# Side chain by side chain: a minibinder for an HPr domain-containing protein

The target was an HPr domain-containing protein.

Target sequence: MTETCVCRETVSNEAGLHARPCHALVSAALEFESGLRVSHGGREVNGKSILELMTLGVVCGGELEFRAEGPDAEALIARVSELVSSGFGEGF

Starting minibinder: SREEFIRILKMIYNDVKKHGEEEEFPSVLRLVFKEFTSDERIHRRLERALEEGKSAEDIYEKVLKIVQ

Modelled complex:
């Protein structure tokens, strides 16, 4: 029932994790019951908090680790992994 | 922390300007305000600012007045 899923992604869009990608990540994460933690550079933030995500300062080439925990953790991980790997629709 | 929130608002504004994404500004602002406070009066003030603002800059100035 409760699952913990982890994935690692590299930010590939040229502008990095700026306001629009953060909005996209939070909006997607909020559709799921599971909690989401996002790690970068030794910092871990709440992936459902746009305020916290904006503080990460991730540039193109930066690595993110996603940890989801809850009943739909696998689906949540798949969704955020797709967002990052697709470059948030911004091109590489 | 109101001061930290104001710094984030400045960061968001500069970010949408830098990347030409001003159309995203209202939806991002709604998320950050919802996280900042549960006070519905402040949320309604935000919505009025979004409706009356003629540009991202105009919206930003109105939003700062809500927080300051």
């Amino acid at each position: 029932m409760t699952e913990t899923c982890v994935c690692r992604e590299t930010v590939s869009n040229e502008a990095g994790l700026h306001a629009r990608p953060c909005h996209a990540l939070v909006s997607a994460a909020l559709e799921f019951e599971s909690g989401l933690r996002v790690s970068h550079g030794g910092r871990e933030v709440n992936g459902k908090s746009i305020l916290e995500l904006m503080t990460l300062g991730v540039v193109c080439g930066g690595e993110l680790e996603f940890r989801a925990e809850g009943p739909d953790a696998e689906a949540l991980i798949a969704r955020v992994s797709e967002l990052v790997s697709s470059g948030f629709g911004e091109g590489f | 922390s109101r001061e930290e929130f104001i710094r984030i608002l400045k960061m968001i504004y500069n970010d949408v300007k830098k990347h030409g994404e001003e159309e995203e500004f209202p939806s991002v602002l709604r998320l950050v305000f919802k996280e900042f406070t549960s006070d519905e009066r402040i949320h309604r003030r935000l919505e009025r600012a979004l409706e009356e603002g003629k540009s991202a800059e105009d919206i930003y100035e109105k939003v700062l007045k809500i927080v300051q």

All structures and outcomes described here are predictions from a structural model, plausible but untested by experiment.

## Around the target's His18 and Ala19

The first design, H19L in the binder's first helix, was predicted to be tolerated, with no real gain or loss. Leucine lay against the target's loop residues Ala15 and His18, as histidine had, although the binder shifted and its Asp15 stopped resting against the target's Ala19. The histidine ring itself therefore seemed dispensable. The parent sequence, meaning the best design so far and the basis for the next, stayed unchanged.

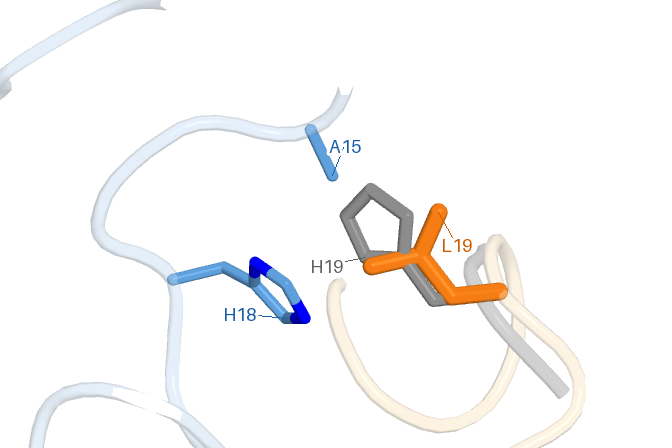
H19L beside target Ala15 and His18, with the old side chain in gray, the new one in orange and target residues in blue. These views use one predicted model apiece and draw its polar contacts as dashes; only those that persist from model to model count as bonds in the text.

D15E+S27D scored below the parent sequence and was dropped. In helix 1, the longer Glu15 kept aspartate's hydrogen bond to the backbone of target Ala19 but lost its close fit against that residue and neighboring His18. In helix 2, Asp27 met the target's His23 as serine had. The looser fit at position 15 may have been the cost, but either swap could have been responsible.

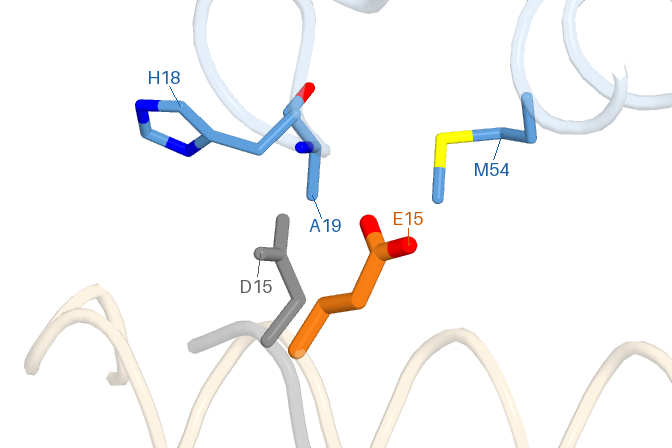
D15E with target His18, Ala19 and Met54.

The calculation disfavored D15H+V28M. In the parent sequence, binder Asp15 had hydrogen-bonded to the backbone of target Ala19, and binder Val28 had leaned on target His23. With larger residues at both positions, the model could not place the binder reliably, so there were no new contacts to interpret and no way to divide the blame.

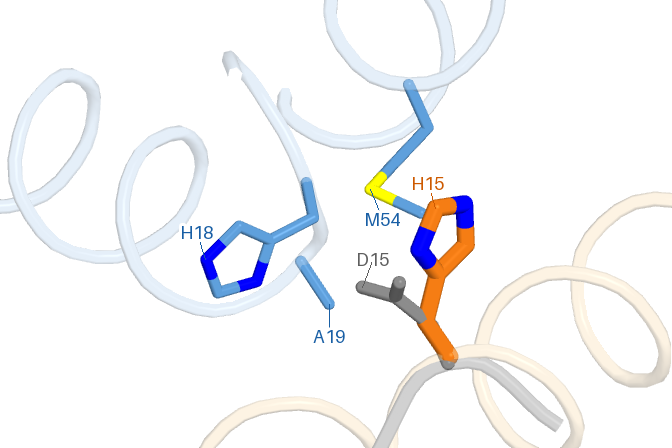
D15H near the target's His18, Ala19 and Met54.

## Facing the target's helices

V32I, in helix 2, was predicted to bind worse. Valine had touched both Ile50 and Leu51 of the target, whereas isoleucine reached only Leu51. Both side chains branch close to the backbone and have few comfortable orientations in a helix, so the extra carbon may have been hard to accommodate. Valine stayed.

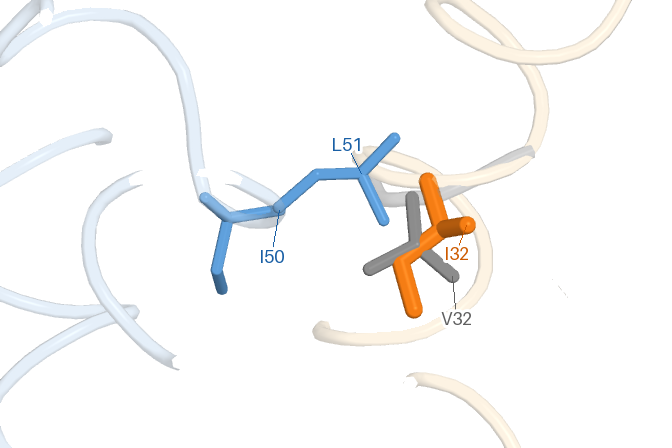
V32I next to target Ile50 and Leu51.

With V28I, one turn earlier in the same helix, computed binding went up. Valine had contacted only the target's His23. Isoleucine kept that contact and extended to target Ala19, while binder Ser27 eased away from His23. The added carbon probably filled some spare room, a reminder that the same chemical change can have opposite effects at nearby sites. Ile28 became part of the parent sequence.

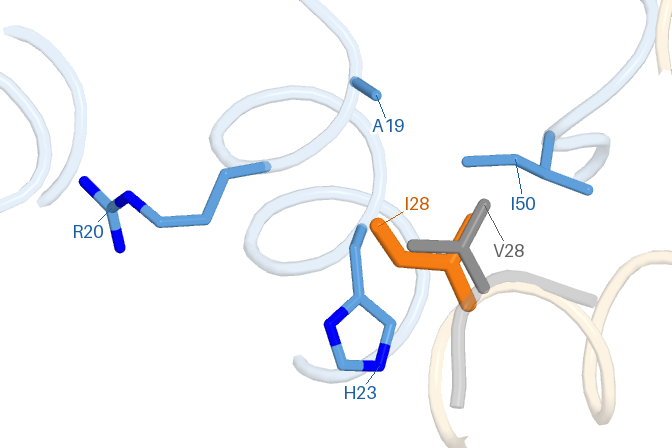
V28I among target Ala19, Arg20, His23 and Ile50.

L31M, also in helix 2, was predicted to be advantageous and was carried forward. Leucine had sat against the target's His23, Val26 and Ile50, and methionine held on to these while also reaching the target's Ser27. Methionine is unbranched and flexible, which may have let it follow the surface between the two target helices more closely.

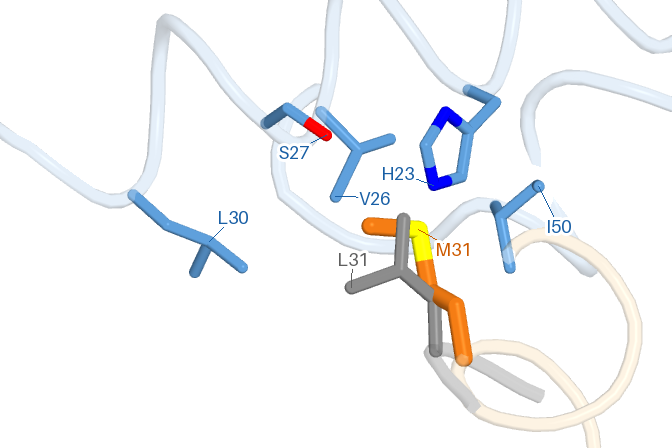
L31M with target His23, Val26, Ser27, Leu30 and Ile50.

Shortening a helix 1 side chain with I12V was favored by the calculation. Isoleucine and valine both rested against the target's Ala19, so the contacts did not explain the gain. Val12 joined Ile28 and Met31 in the parent sequence.

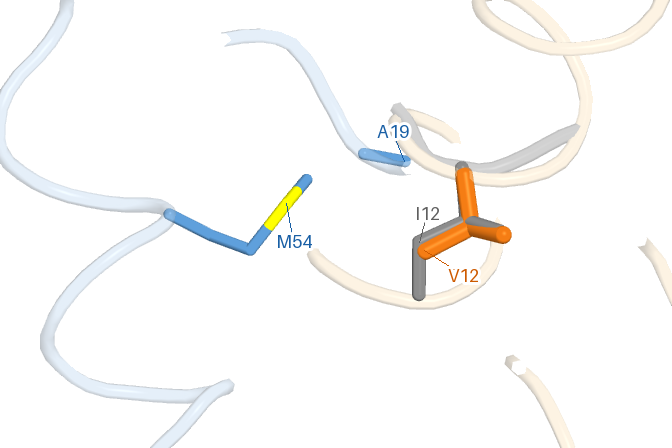
I12V beside target Ala19 and Met54.

## From the target's His18 to His23

E21D+E24A, early in helix 2, scored about level with the parent sequence and was not adopted. Asp21 kept the salt bridge to target Arg20 but lost glutamate's hydrogen bond to target His18. Ala24 still touched Arg20, though it could no longer pair with its charge. The binder's Asp15 and His19 formed new hydrogen bonds to target His18, perhaps offsetting these losses and those of nonpolar contacts at binder Phe5 and Val12.

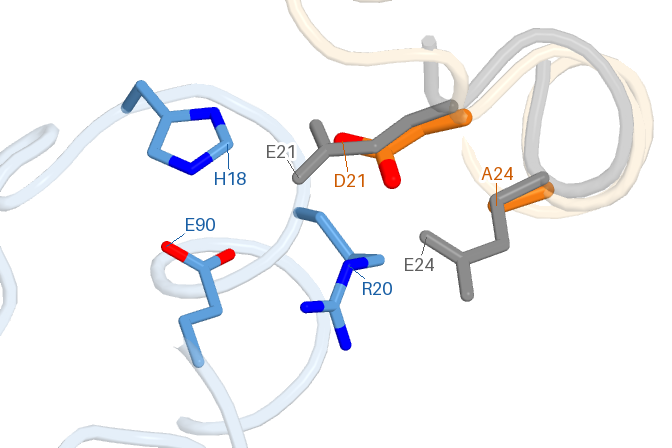
E21D+E24A with target His18, Arg20 and Glu90.

H19S was predicted to be severely damaging. Histidine had covered the target's Ala15 and His18, but serine made no lasting contact with the target, and the hydrogen bond from binder Glu21 to His18 vanished too. Since leucine had been tolerated here, the likely problem was that serine was too small to support this part of the interface.

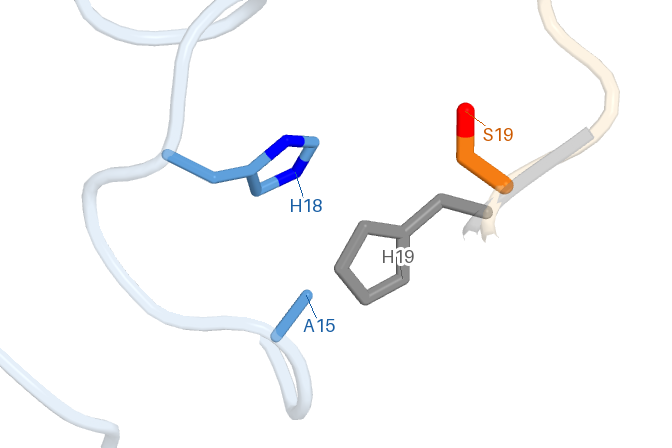
H19S near target Ala15 and His18.

Computed binding went down with S27L in the binder's second helix. Like serine, leucine only grazed the target's His23, so its greasy bulk bought no new contact. Elsewhere, binder Phe5 came away from target Leu51, and binder Val12 from target Ala19. The larger side chain may have disturbed how the binder sat, and serine was retained.

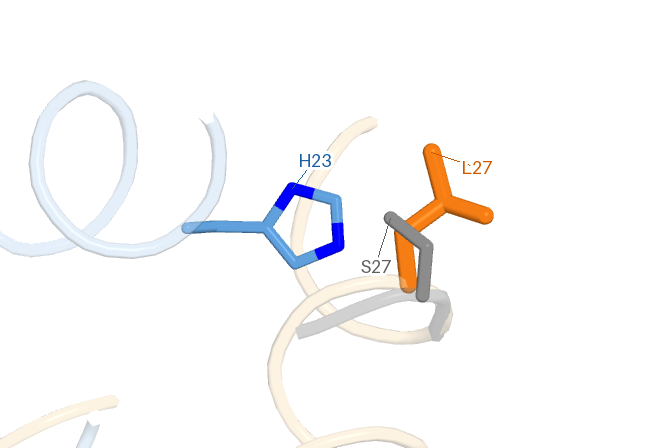
Binder swap S27L beside target His23.

H19N left computed binding about where it was, and the parent sequence kept histidine. Asparagine only brushed the target's Ala15 and His18, where histidine had made fuller contact. However, binder Ile8 now met target Met54, and binder Ile28 met target Arg20. These gains may have compensated, or asparagine may have had just enough of the reach that serine lacked.

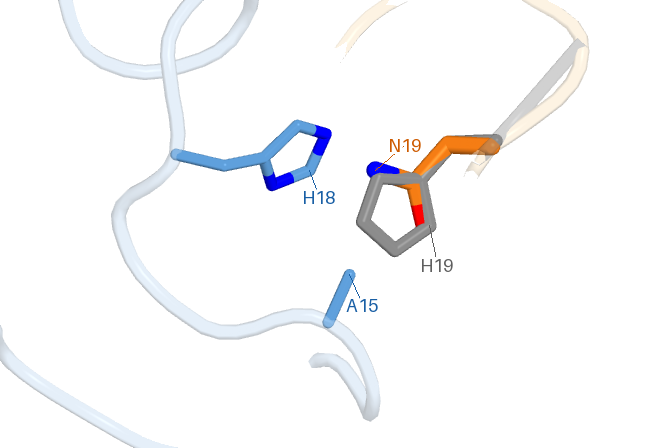
H19N with the target's Ala15 and His18.

The design carrying I28S scored far below the parent sequence. Isoleucine had spanned the target's Ala19 and His23, and with serine in its place the model found no dependable binding arrangement. A small polar side chain presumably could not replace the nonpolar surface that helped seat helix 2.

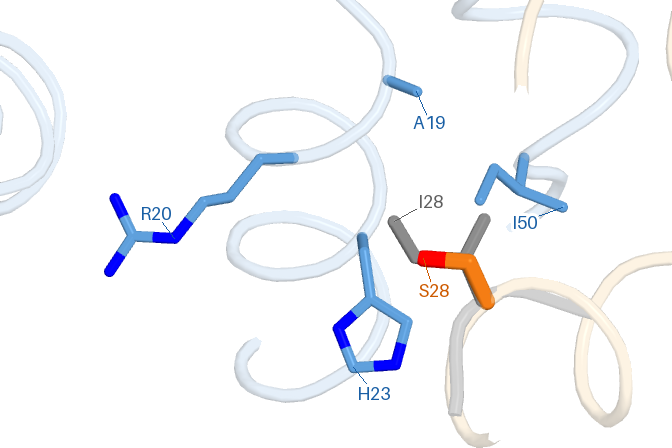
I28S among target Ala19, Arg20, His23 and Ile50.

I28V, which restored the starting residue, was predicted to bind worse. Valine kept the contact with target His23 but fell short of target Ala19, which also lost touch with binder Val12. This agreed with the earlier comparison of the two residues, now with Met31 and Val12 present, and again suggested that isoleucine's reach mattered. Ile28 stayed.

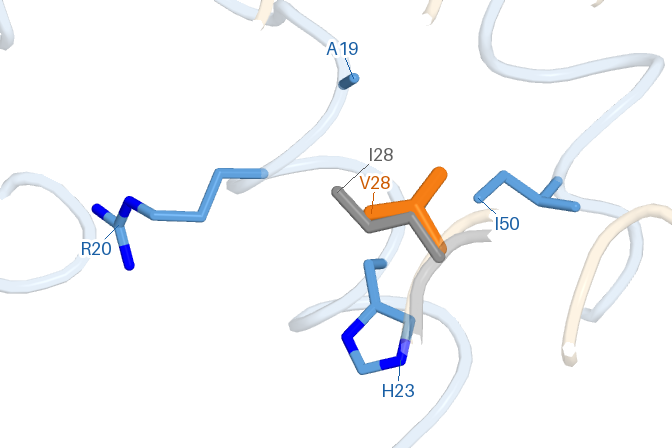
I28V with target Ala19, Arg20, His23 and Ile50.

## The target's Leu51 and the polar patch at Arg20

F36L+Y60Q scored above the parent sequence. In helix 2, phenylalanine had only skimmed the target's Leu51, whereas leucine settled against it. Position 60, in the binder's fourth helix, had no stable contact with the target as either tyrosine or glutamine. Some contacts made by binder Phe5, Val12 and Asp15 were lost along the way. A closer fit at Leu51 is a plausible reason for the gain, but neither swap was tried alone, so neither could be credited. Both were carried forward.

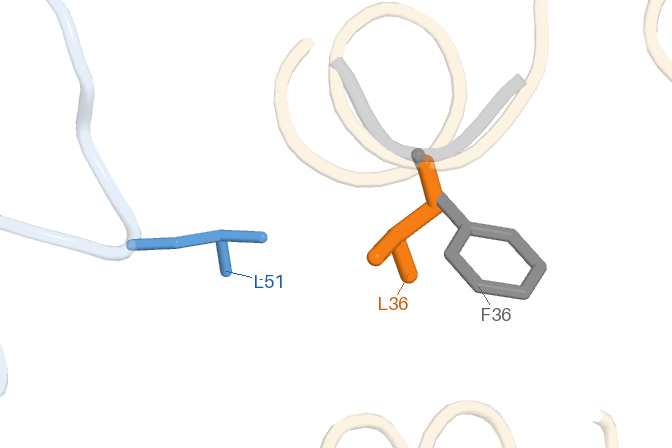
F36L next to target Leu51.

The calculation strongly disfavored D15L. Aspartate had nestled against the target's Ala19 and hydrogen-bonded to its backbone, while leucine, whose side chain cannot form such a bond, contacted target Met54 instead. Binder Glu21 took up hydrogen bonds to the backbone of target Ala19 and Arg20 and gave up its salt bridge with Arg20. Removing one acid seemed to have drawn another away from its usual role, making a poor trade for the new nonpolar contact.

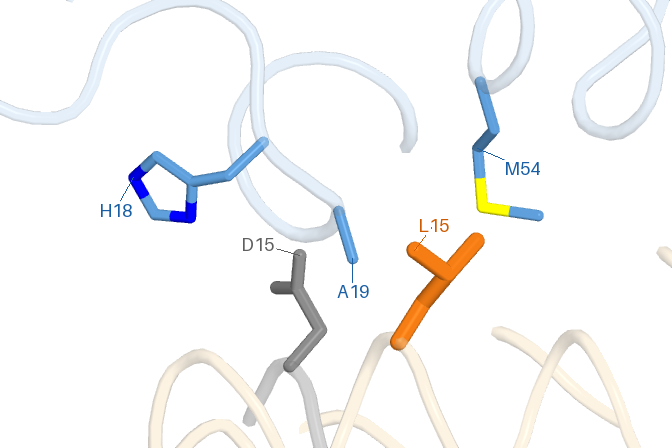
D15L with target His18, Ala19 and Met54.

Computed binding fell sharply with the charge reversal E24R. Glutamate had lain alongside the target's Arg20, but with arginine the binder adopted a different placement, in which the new side chain only glanced off target Thr55. Repulsion between the two arginines was a likely cause. Alanine had been tolerated here together with E21D, so adding a positive charge appeared more costly than losing the negative one.

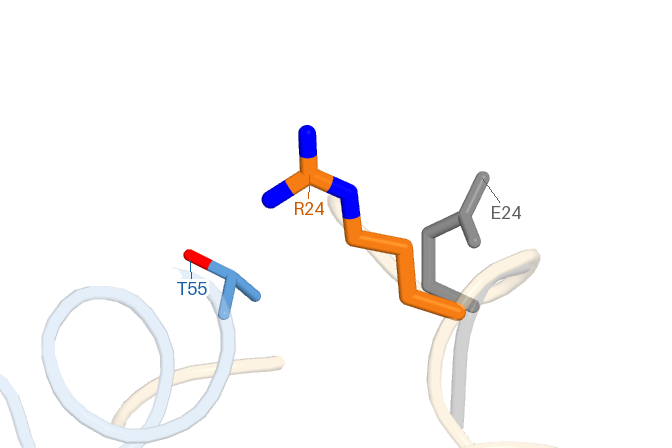
E24R near target Thr55, with the old binder laid onto the new pose.

## From the target's His23 across to Ser49

S27A in the binder was predicted to be tolerated, without an advantage that would change the parent sequence. Ser27 had by now been hydrogen-bonding to the target's His23 through its backbone, and alanine left only a light touch there. That bond apparently contributed little. Set beside the leucine result, this suggested that small size counted for more than the hydroxyl group.

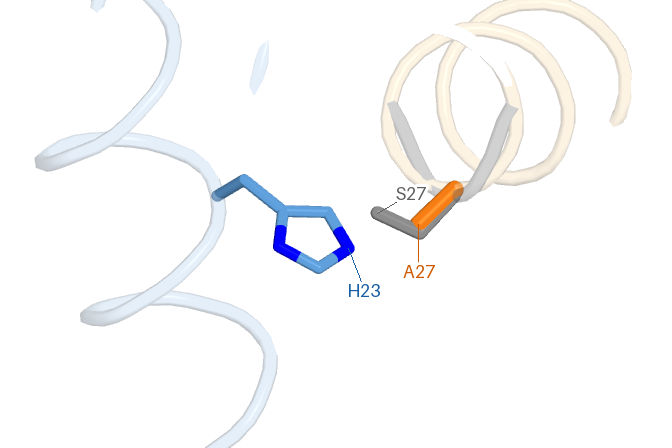
Binder swap S27A next to target His23.

M11W+I28H was predicted to be damaging. In helix 1, tryptophan kept methionine's contact with target Met54 and spread onto target His18 and Ala19. His28 touched target Ala19 and His23 as isoleucine had, and added a hydrogen bond to His23. The target's His18 gained hydrogen bonds with binder Asp15 and His19 but lost the one with Glu21, and binder Ser27 and Glu35 also lost contacts. Crowding by tryptophan or the cost of burying a polar histidine might have outweighed the additions, though the pair could not be separated.

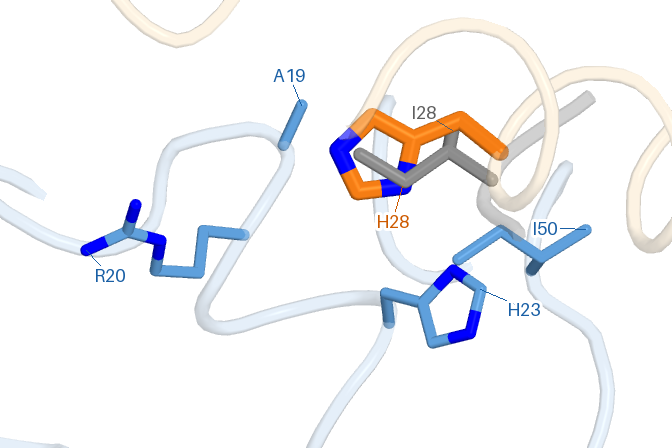
I28H among target Ala19, Arg20, His23 and Ile50.

E35D, a shorter acid in helix 2, scored below the parent sequence. Aspartate preserved the hydrogen bonds to target Ser49 and the backbone of Ile50, and added one to the backbone of target Leu51. Binder Glu24 also gained a salt bridge with target Arg20. Aspartate no longer lay against Ile50, however, so glutamate's extra length may have given better spacing, although the contacts offered only a partial explanation.

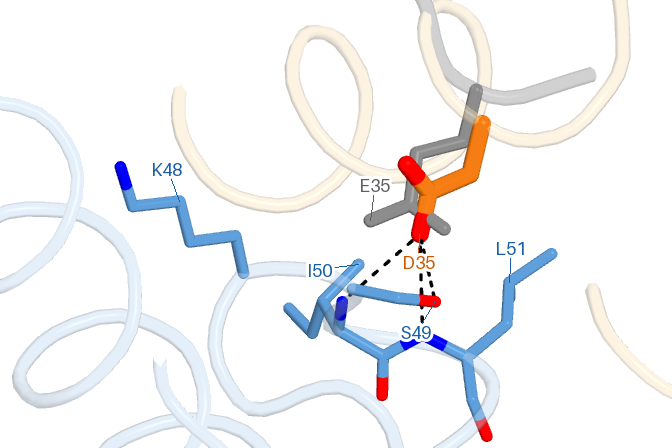
E35D with target Lys48, Ser49, Ile50 and Leu51.

## The interface as a whole

The best design overall carried I12V+V28I+L31M+F36L+Y60Q. It was predicted to bind far better than the starting minibinder, and its interface was modelled with confidence.

Final sequence: SREEFIRILKMVYNDVKKHGEEEEFPSILRMVFKELTSDERIHRRLERALEEGKSAEDIQEKVLKIVQ

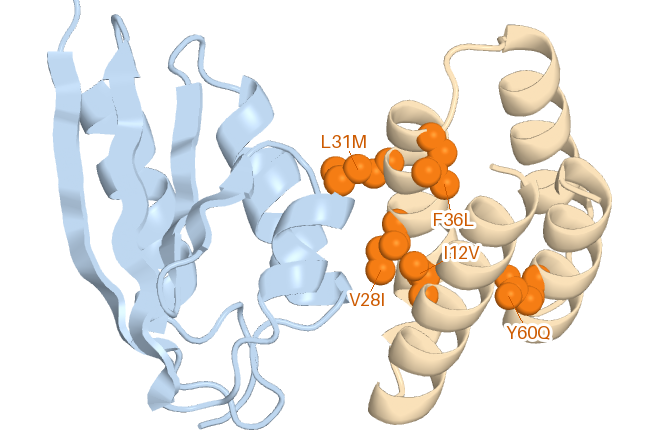
The final complex, with the target in pale blue, the binder in pale orange and side chains that differ from the start as orange spheres.

The predictions favor a binder with a carefully sized nonpolar face. On helix 2, that means isoleucine at 28 to span the target's Ala19 and His23, methionine at 31 to reach across its His23, Val26, Ser27 and Ile50, and valine at 32 against its Leu51. Binder Ile8 and Leu36 also cover Leu51, though Leu36 was favored only as part of a pair with Gln60. Binder Met11 and Val12 cover the target's Met54 in the final model.

Around that face, the predictions favor acids: aspartate at 15 for the backbone of target Ala19, an acid at 21 for target Arg20, and glutamate at 35 for target Ser49 and the backbone just beyond it. Binder position 19 accepts histidine, leucine or asparagine, and position 27 suits a small residue such as serine or alanine.

The swaps the predictions most strongly advise against are serine at binder position 19 or 28, leucine in place of Asp15, and arginine at 24, opposite the target's Arg20. They also disfavor extra bulk at binder positions 27 and 32, and shortening Ile28 or Glu35 by even a single carbon.